# Side-chain swaps in a minibinder against an Aequorivita protein

The target is the viral A-type inclusion protein from Aequorivita.

Target sequence: MKNLIWLGLTILLMSSCNNKEKSETVPVNTEVTQMQRIVAVHDALMPKMSTIGELSGKIQASIDVENPDDEKVSVLNDLKAANADMMEWMKDFGKNFTFEEINKGAPLSEEKQELLKSYEKSVNQLQEQMNTAIENGNKLIE

Starting minibinder sequence: NENKIKMIKENRERYSALIDEVIEIAASGSGEVTIEEAEQIIENWLGFLKRFVKFVLKKIKASQ

Backbone model:
């Protein structure tokens, strides 16, 4: 239904009022946290590091040293940069958050919550970078 | 499954080399990575490697 128009009823925000009715014992949070989303993307990228390493080796071996193909050199450099950027991302991420915050749901300070937003953006950009480098590498050895 | 085992070994070797580098940087006193930061980085990397190994071993078991 693309033609639904909401008028004054959106101002009621009845879901907000209903959300103020809480259990006093323990809040139950079933949503995936921002930390969990970032870790999931990171974990999905781990096997791709091996893929990039294999593609890099194959492309390197296919380059004619006396007449190197410019596209092969460029894609090889992109593959190597993607793996280097993944390792740098893991170092920076691991420097800024504790094991308990990453793996055990330990609460984050307001400052760390703000910082985590930048890591979600960067891990998604890294995923695009790695996937693009793999796609271009695969085209060269087909 | 030999390719999956090879993938685990390659990633372990990458982390081992990076751990050695972080230790050297922290031991240098340069301030680029402090000893406390190195300990945290290494602990987090071992956690990532453990999850990765667990994931791959699960795939090997599912193929049996």
């Amino acid at each position: 239904m693309k033609n639904l128009i909401w008028l004054g009823l959106t101002i009621l925000l009845m879901s907000s009022c209903n959300n103020k009715e809480k259990s006093e014992t323990v809040p139950v949070n079933t949503e995936v946290t921002q930390m969990q989303r970032i870790v999931a993307v990171h974990d999905a990228l781990m096997p791709k590091m091996s893929t990039i390493g294999e593609l890099s080796g194959k492309i390197q071996a296919s380059i004619d040293v006396e007449n190197p193909d410019d596209e092969k050199v460029s894609v090889l450099n992109d593959l190597k940069a993607a793996n280097a950027d993944m390792m740098e991302w893991m170092k920076d991420f691991g420097k800024n958050f504790t094991f308990e915050e990453i793996n055990k749901g330990a609460p984050l300070s307001e400052e760390k919550q703000e910082l985590l937003k930048s890591y979600e953006k960067s891990v998604n950009q890294l995923q695009e970078q790695m996937n693009t480098a793999i796609e271009n590498g695969n085209k060269l050895i087909e | 499954n030999e390719n999956k085992i090879k993938m685990i070994k390659e990633n372990r070797e990458r982390y081992s080399a990076l751990i050695d580098e972080v230790i050297e940087i922290a031991a240098s006193g340069s301030g680029e990575v402090t000893i406390e930061e190195a300990e945290q980085i290494i602990e987090n990397w071992l956690g990532f490697l453990k999850r990765f190994v667990k994931f791959v071993l699960k795939k090997i078991k599912a193929s049996q």

All structures and binding effects described here are computed, and experiments might show otherwise.

## E37->D/N44->H/L49->V

With the binder swaps E37->D/N44->H/L49->V, predicted binding is much weaker than for the starting design. Originally, on the binder's second helix, E37 forms a salt bridge with target K95, N44 hydrogen-bonds to the target backbone at G94, F97 and F99, and L49 grazes target M46. The variant cannot be placed reliably, and no one swap can be blamed.

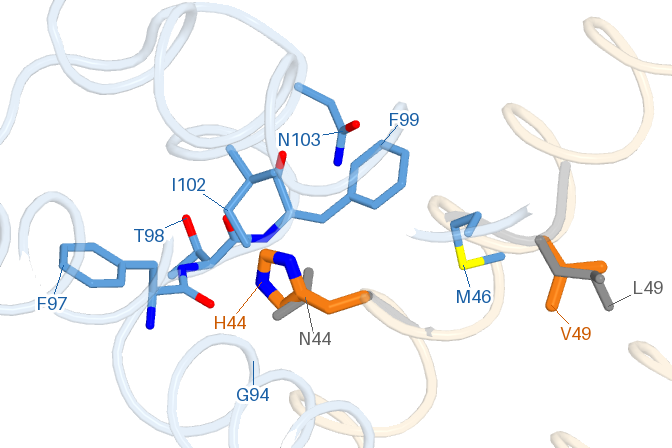
N44->H/L49->V laid onto the earlier pose near target M46, G94, F97 and F99, with old side chains gray, new ones orange and target residues blue. Dashes in these pictures mark polar contacts in a single prediction; the text counts only contacts that most of the models share.

## I41->V

The swap I41->V is predicted to be strongly deleterious. In the starting design, this second-helix isoleucine rests against target K95. Valine is only one carbon smaller, yet yields no dependable binding geometry, suggesting that the fit here needs isoleucine's reach.

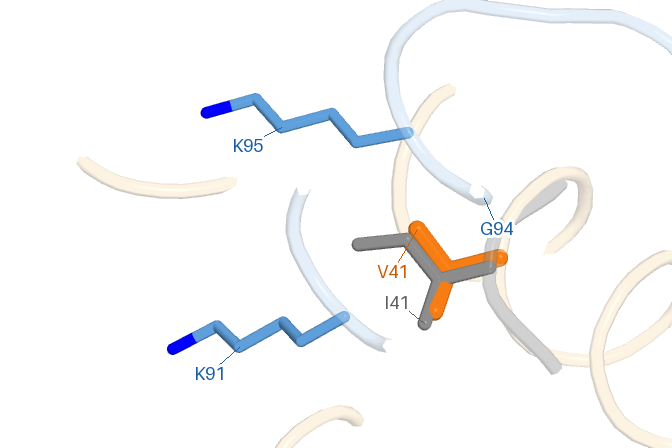
I41->V beside target K91, G94 and K95.

## E37->A

The calculation heavily disfavors E37->A. Binder E37 lies along target K95 and pairs with its positive charge, whereas alanine is short and uncharged. The new arrangement is uncertain, but losing that pairing is a plausible cause.

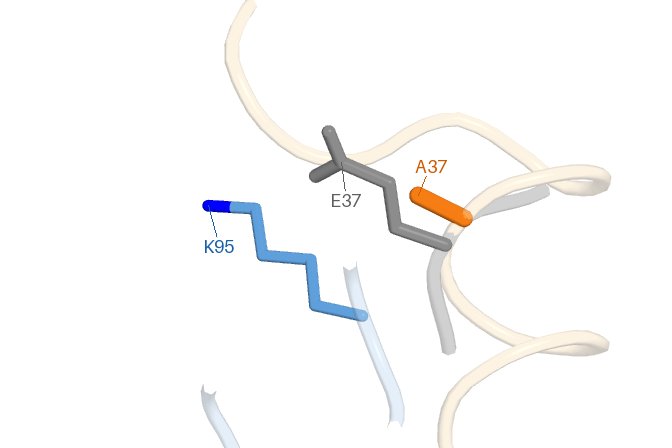
E37->A laid onto the earlier pose beside target K95.

## N11->P

A binder carrying N11->P is far less likely to bind, by the model. N11, in the first helix, hydrogen-bonds to target S50. Proline lacks that polar group and tends to disrupt helices; either could matter, though there is no trustworthy complex to inspect.

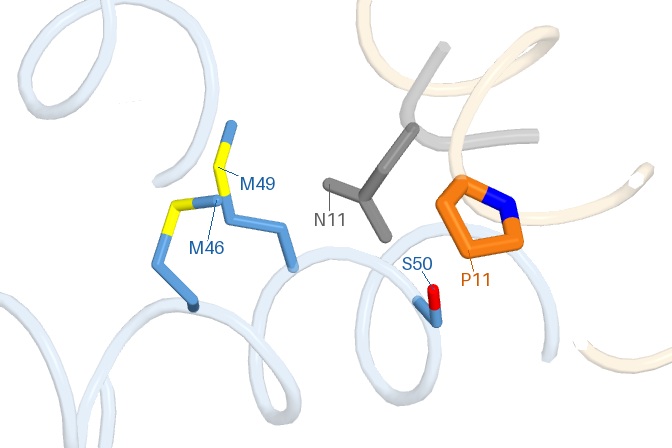
N11->P laid onto the earlier pose near target M46, M49 and S50.

## Y15->I/I41->D/R51->Y

Together, Y15->I/I41->D/R51->Y are predicted to be very harmful. Binder Y15 originally meets target M46 and M90, and R51 makes a salt bridge to target D43 and a hydrogen bond to target N103. Tyrosine cannot supply that positive charge, and aspartate removes the hydrophobic group beside target K95. The variant has no reliable placement, and these possible costs cannot be separated.

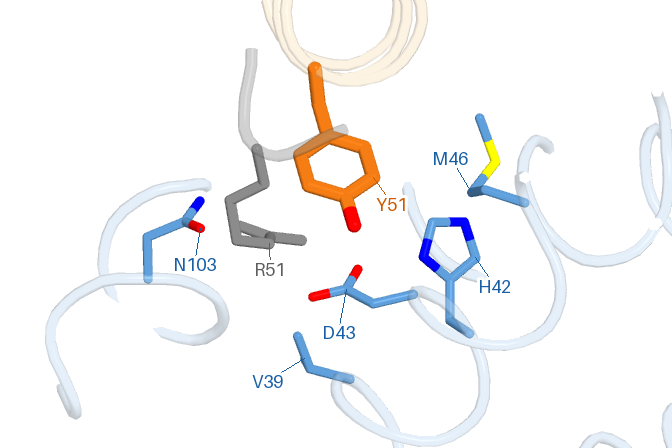
R51->Y among target V39, H42, D43, M46 and N103.

## E10->N/I41->L/F48->Y

Predicted binding is far weaker with E10->N/I41->L/F48->Y. Removing the charge of binder E10 might ease repulsion from target E54. However, leucine reshapes the contact with target K95, and tyrosine adds a hydroxyl where binder F48 nestles among target H42, F93 and I102. Either could spoil a close fit, although the new geometry is unresolved.

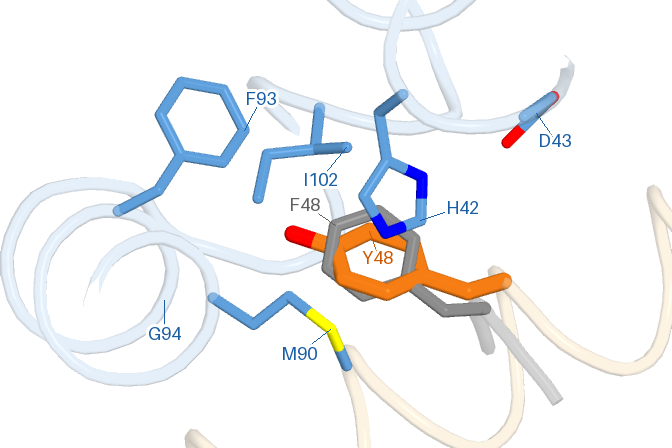
F48->Y near target H42, M90, F93 and I102.

## Q40->D/E43->H/L49->Y

The combination Q40->D/E43->H/L49->Y is strongly disfavored by the calculation. Binder Q40 hydrogen-bonds to the target backbone at G94, K95 and F97, while D40 merely brushes target T98. Binder H43 still meets target F99, and Y49 makes no lasting contact. Aspartate is shorter than glutamine and lacks its hydrogen-bond donor, making it a likely but unproven cause.

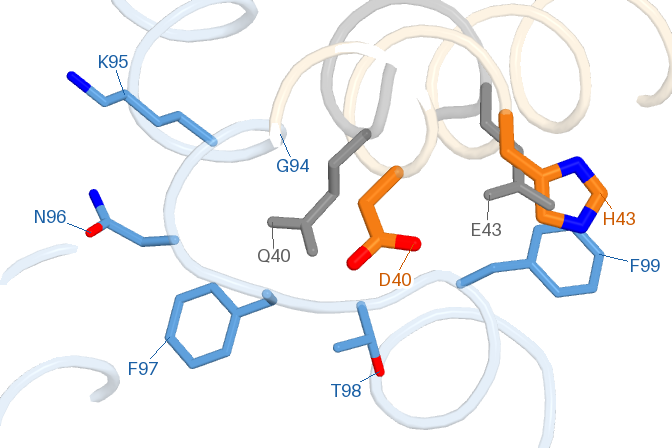
Q40->D/E43->H along target residues G94 to F99.

## M7->N/W45->Y/R51->K

By the model, M7->N/W45->Y/R51->K leaves the design much less likely to bind. Beforehand, binder M7 touches target P47 and S50, W45 covers target M90 and K91 and hydrogen-bonds to the M90 backbone, and R51 links target D43 and N103. Each replacement is smaller, but no credible complex emerges to show which contacts survive.

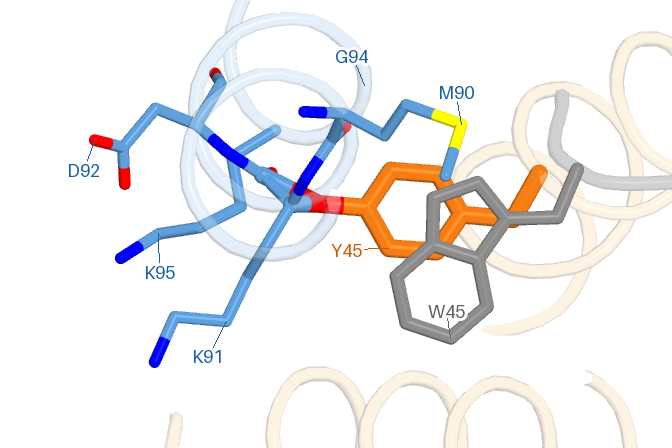
W45->Y near target M90, K91, G94 and K95.

## M7->Y

On its own, M7->Y is predicted to be highly deleterious, so the starting sequence remains the best design so far. Flexible methionine lies against target P47 and S50, where a rigid aromatic ring may be too bulky. The variant's position is too uncertain to confirm this.

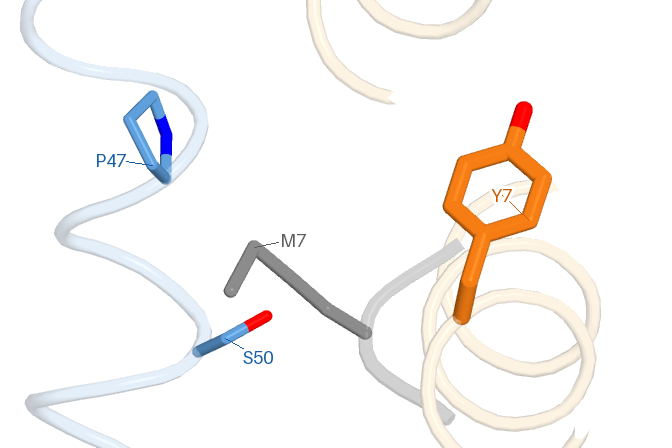
M7->Y laid onto the earlier pose beside target P47 and S50.

## N11->Q

Predicted binding is stronger with N11->Q. The binder gives up asparagine's hydrogen bond to target S50, and glutamine instead settles against target M46. Its extra methylene probably helps it reach this nonpolar surface while remaining well suited to a helix. The swap is carried forward.

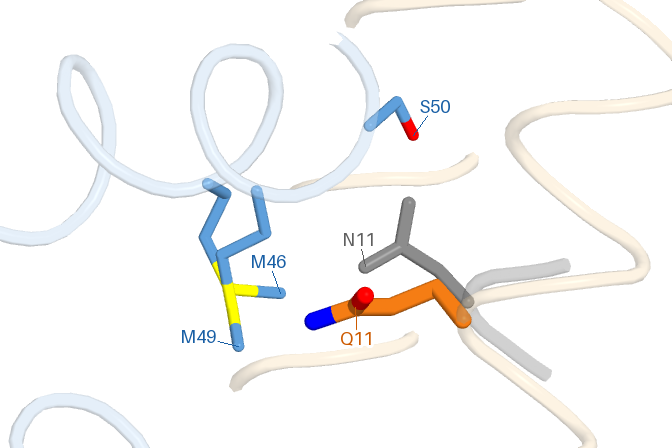
N11->Q near target M46, M49 and S50.

## M7->E

Added to the Q11 design, M7->E is predicted to be harmful. Glutamate loses methionine's contact with target P47 and only skims target S50, although binder Q11 gains a hydrogen bond to the backbone of target M46. A charged group seems a poor substitute for a nonpolar one here, and M7 stays.

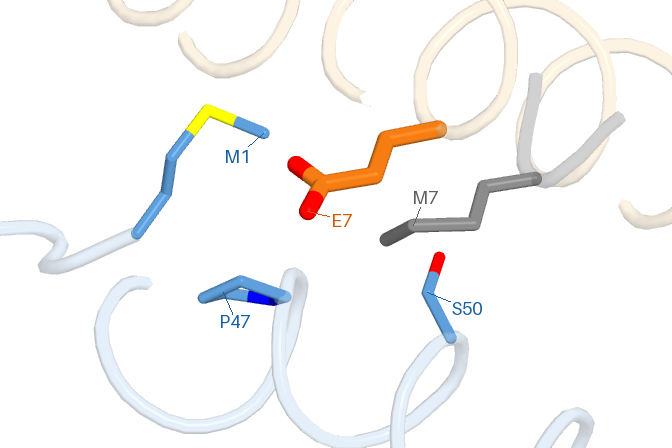
M7->E with target M1, P47 and S50.

## F55->K

The calculation favors F55->K. Phenylalanine at this second-helix position has no persistent partner, whereas lysine forms a salt bridge with target D43. Elsewhere, binder L18 gains contact with target M90 as binder Y15 loses it, and binder M7 leaves target P47. The new charge pair is the simplest explanation, and K55 joins Q11 in the best design so far.

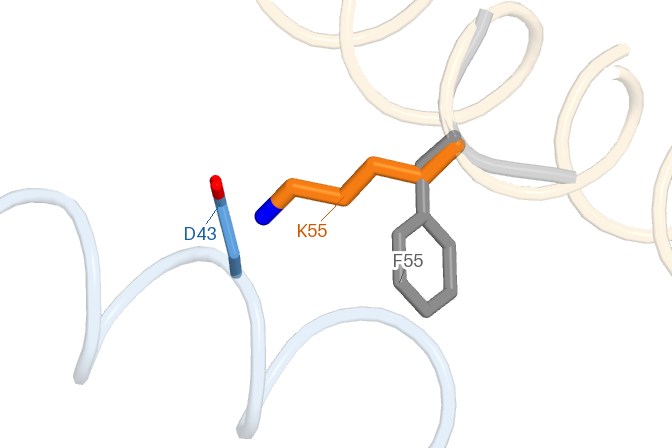
F55->K beside target D43, with the old binder laid onto the new pose.

## Q11->N/Y15->W/R51->K

Much weaker binding is predicted for Q11->N/Y15->W/R51->K. Binder position 11 trades target M46 and P47 for its earlier hydrogen bond to target S50, and W15 touches target M90 as well as M46. Binder K51 keeps the salt bridge to target D43 but lacks arginine's hydrogen bond to target N103. Undoing the favored glutamine probably contributes, though the other swaps may too.

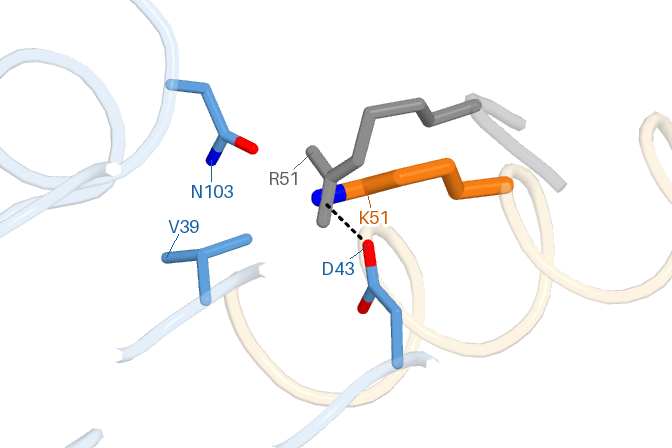
R51->K near target V39, D43 and N103.

## R14->Q

The swap R14->Q is predicted to be beneficial. This first-helix position stays against target M49 but exchanges a hydrogen bond to that residue's backbone for one to target S50. The contacts do not make clear why this is preferred. Q14 enters the best design so far.

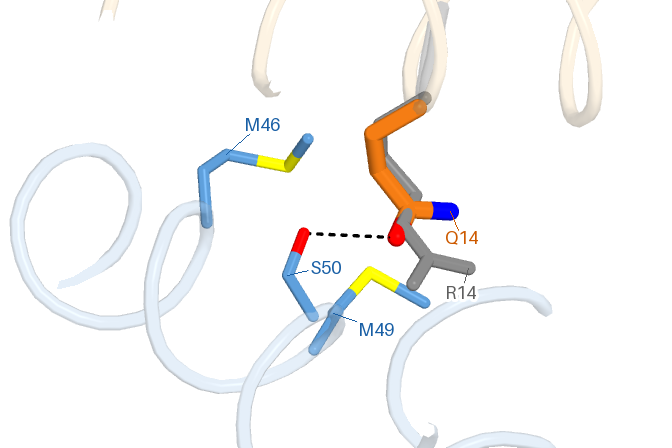
R14->Q near target M46, M49 and S50.

## Q14->R/Y15->M/W45->L

With Q14->R/Y15->M/W45->L, the design is more likely to bind, by the model. Binder R14 regains its hydrogen bond to the backbone of target M49 and also reaches target M87. Position 15 shifts from target M46 to M87 and M90, while L45 retains target M90 but not K91, which binder L18 now touches.

Smaller nonpolar side chains may fit this methionine-rich surface better than the aromatic rings do. Because restoring R14 only undoes the previous step, the gain over the F55->K design belongs to Y15->M/W45->L jointly. All three swaps are carried forward.

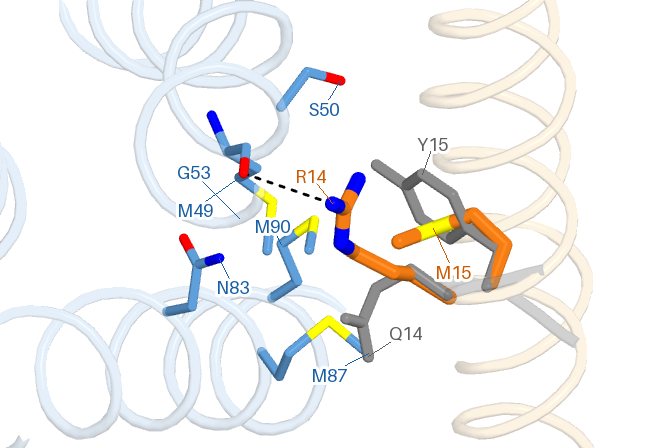
Q14->R/Y15->M near target M49, S50, M87 and M90, with the old binder laid onto the new pose.

## Q40->K

Q40->K is predicted to be neutral. Lysine keeps the contact with target T98 and the hydrogen bond to the backbone of target K95, but loses those to G94 and F97. A long side chain able to donate a hydrogen bond may suffice, unlike the earlier aspartate. The binder retains Q40.

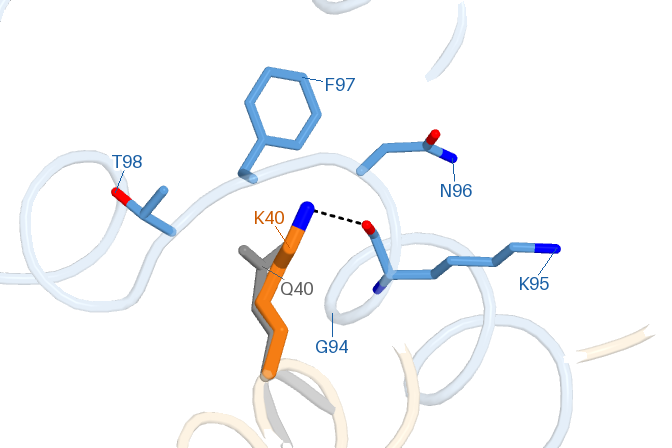
Q40->K along target residues G94 to T98.

## L18->K

Predicted binding is essentially unchanged by L18->K. Like leucine, lysine lies against target M87 and K91, presumably through its hydrocarbon stem, and it adds a salt bridge to target E88. Meanwhile, target K91 switches its salt bridge from binder E21 to binder E32. These changes bring no net advantage, so L18 stays.

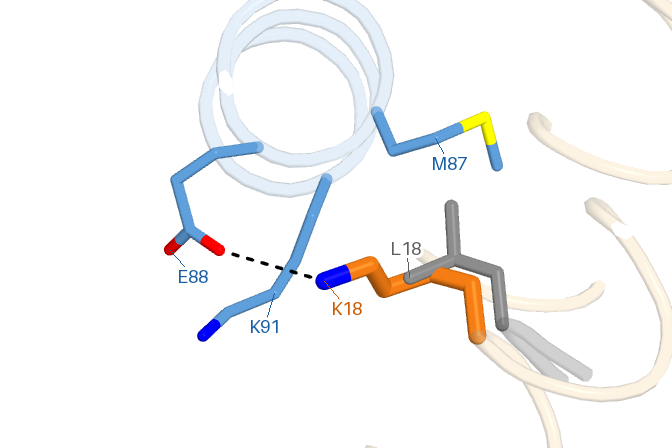
L18->K beside target M87, E88 and K91.

## M7->V

The calculation neither favors nor disfavors M7->V. Valine touches target S50 but not P47, while binder E10 and Q11 gain hydrogen bonds to target S50 and the M46 backbone, respectively. A small nonpolar residue seems tolerable, perhaps because its neighbors compensate. M7 is kept.

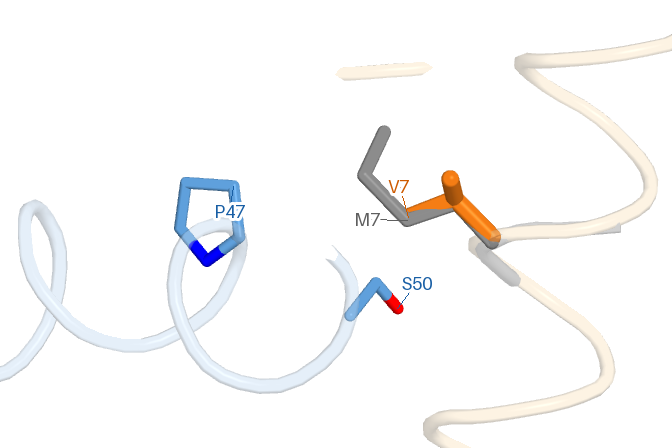
M7->V beside target P47 and S50.

## L18->M

The swap L18->M is predicted to be harmless but no help. Methionine preserves the contacts with target M87 and K91 and adds M90, while binder M15 moves from target M87 to M46. Contact appears to be redistributed rather than improved, and L18 remains.

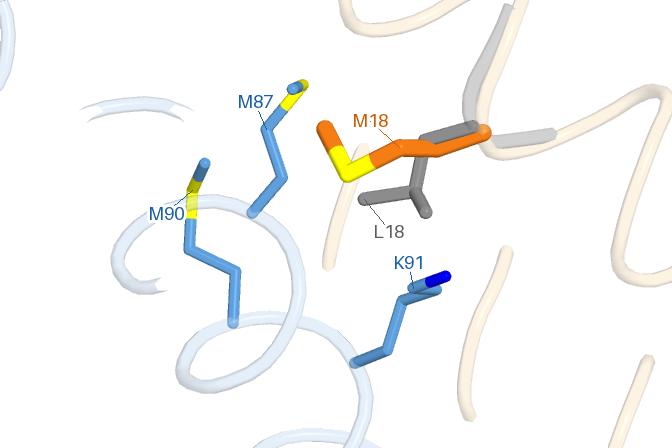
L18->M beside target M87, M90 and K91.

## The best design: N11->Q/Y15->M/W45->L/F55->K

The best design overall carries N11->Q/Y15->M/W45->L/F55->K. Its predicted binding is much stronger than that of the start, and its interface is modelled with confidence.

Final sequence: NENKIKMIKEQRERMSALIDEVIEIAASGSGEVTIEEAEQIIENLLGFLKRFVKKVLKKIKASQ

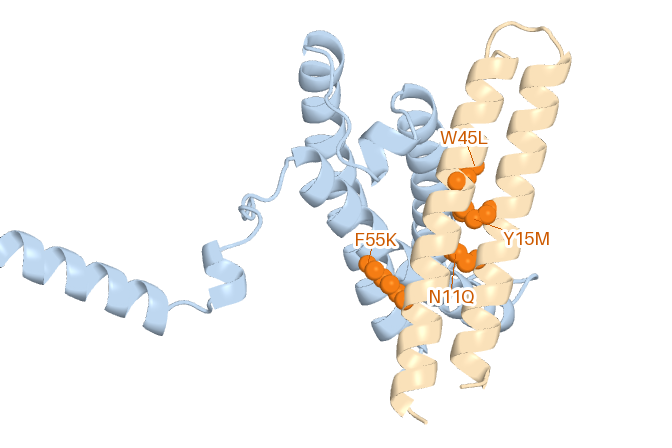
The whole final complex, with the target pale blue, the binder pale orange and side chains that differ from the start as orange spheres.

## What the predictions favor against this target

The predictions favor nonpolar cover for the target's methionines. On the binder's first helix, glutamine at 11 reaches target M46, arginine or glutamine at 14 meets target M49, and methionine at 15 covers target M87 and M90. That methionine and leucine at 45 are favored as a pair over tyrosine and tryptophan. Position 18 accepts leucine, methionine or lysine, and position 7 accepts methionine or valine.

On the second helix, the calculation prefers glutamate at 37 and isoleucine at 41 beside target K95, and lysine at 55 opposite target D43. Position 40 appears to need a long hydrogen-bond donor. The modelled interface also rests on binder N44 bonding to the target backbone, F48 against target H42, M90, F93 and I102, R51 between target D43 and N103, and F52 against target M46 and P47, although none of these is varied alone.

The single swaps to avoid, by the model, are tyrosine or glutamate at binder position 7, proline at 11, alanine at 37 and valine at 41. Aspartate at 40 and replacements of N44, F48 or R51 also warrant caution, since they occur only in strongly disfavored combinations.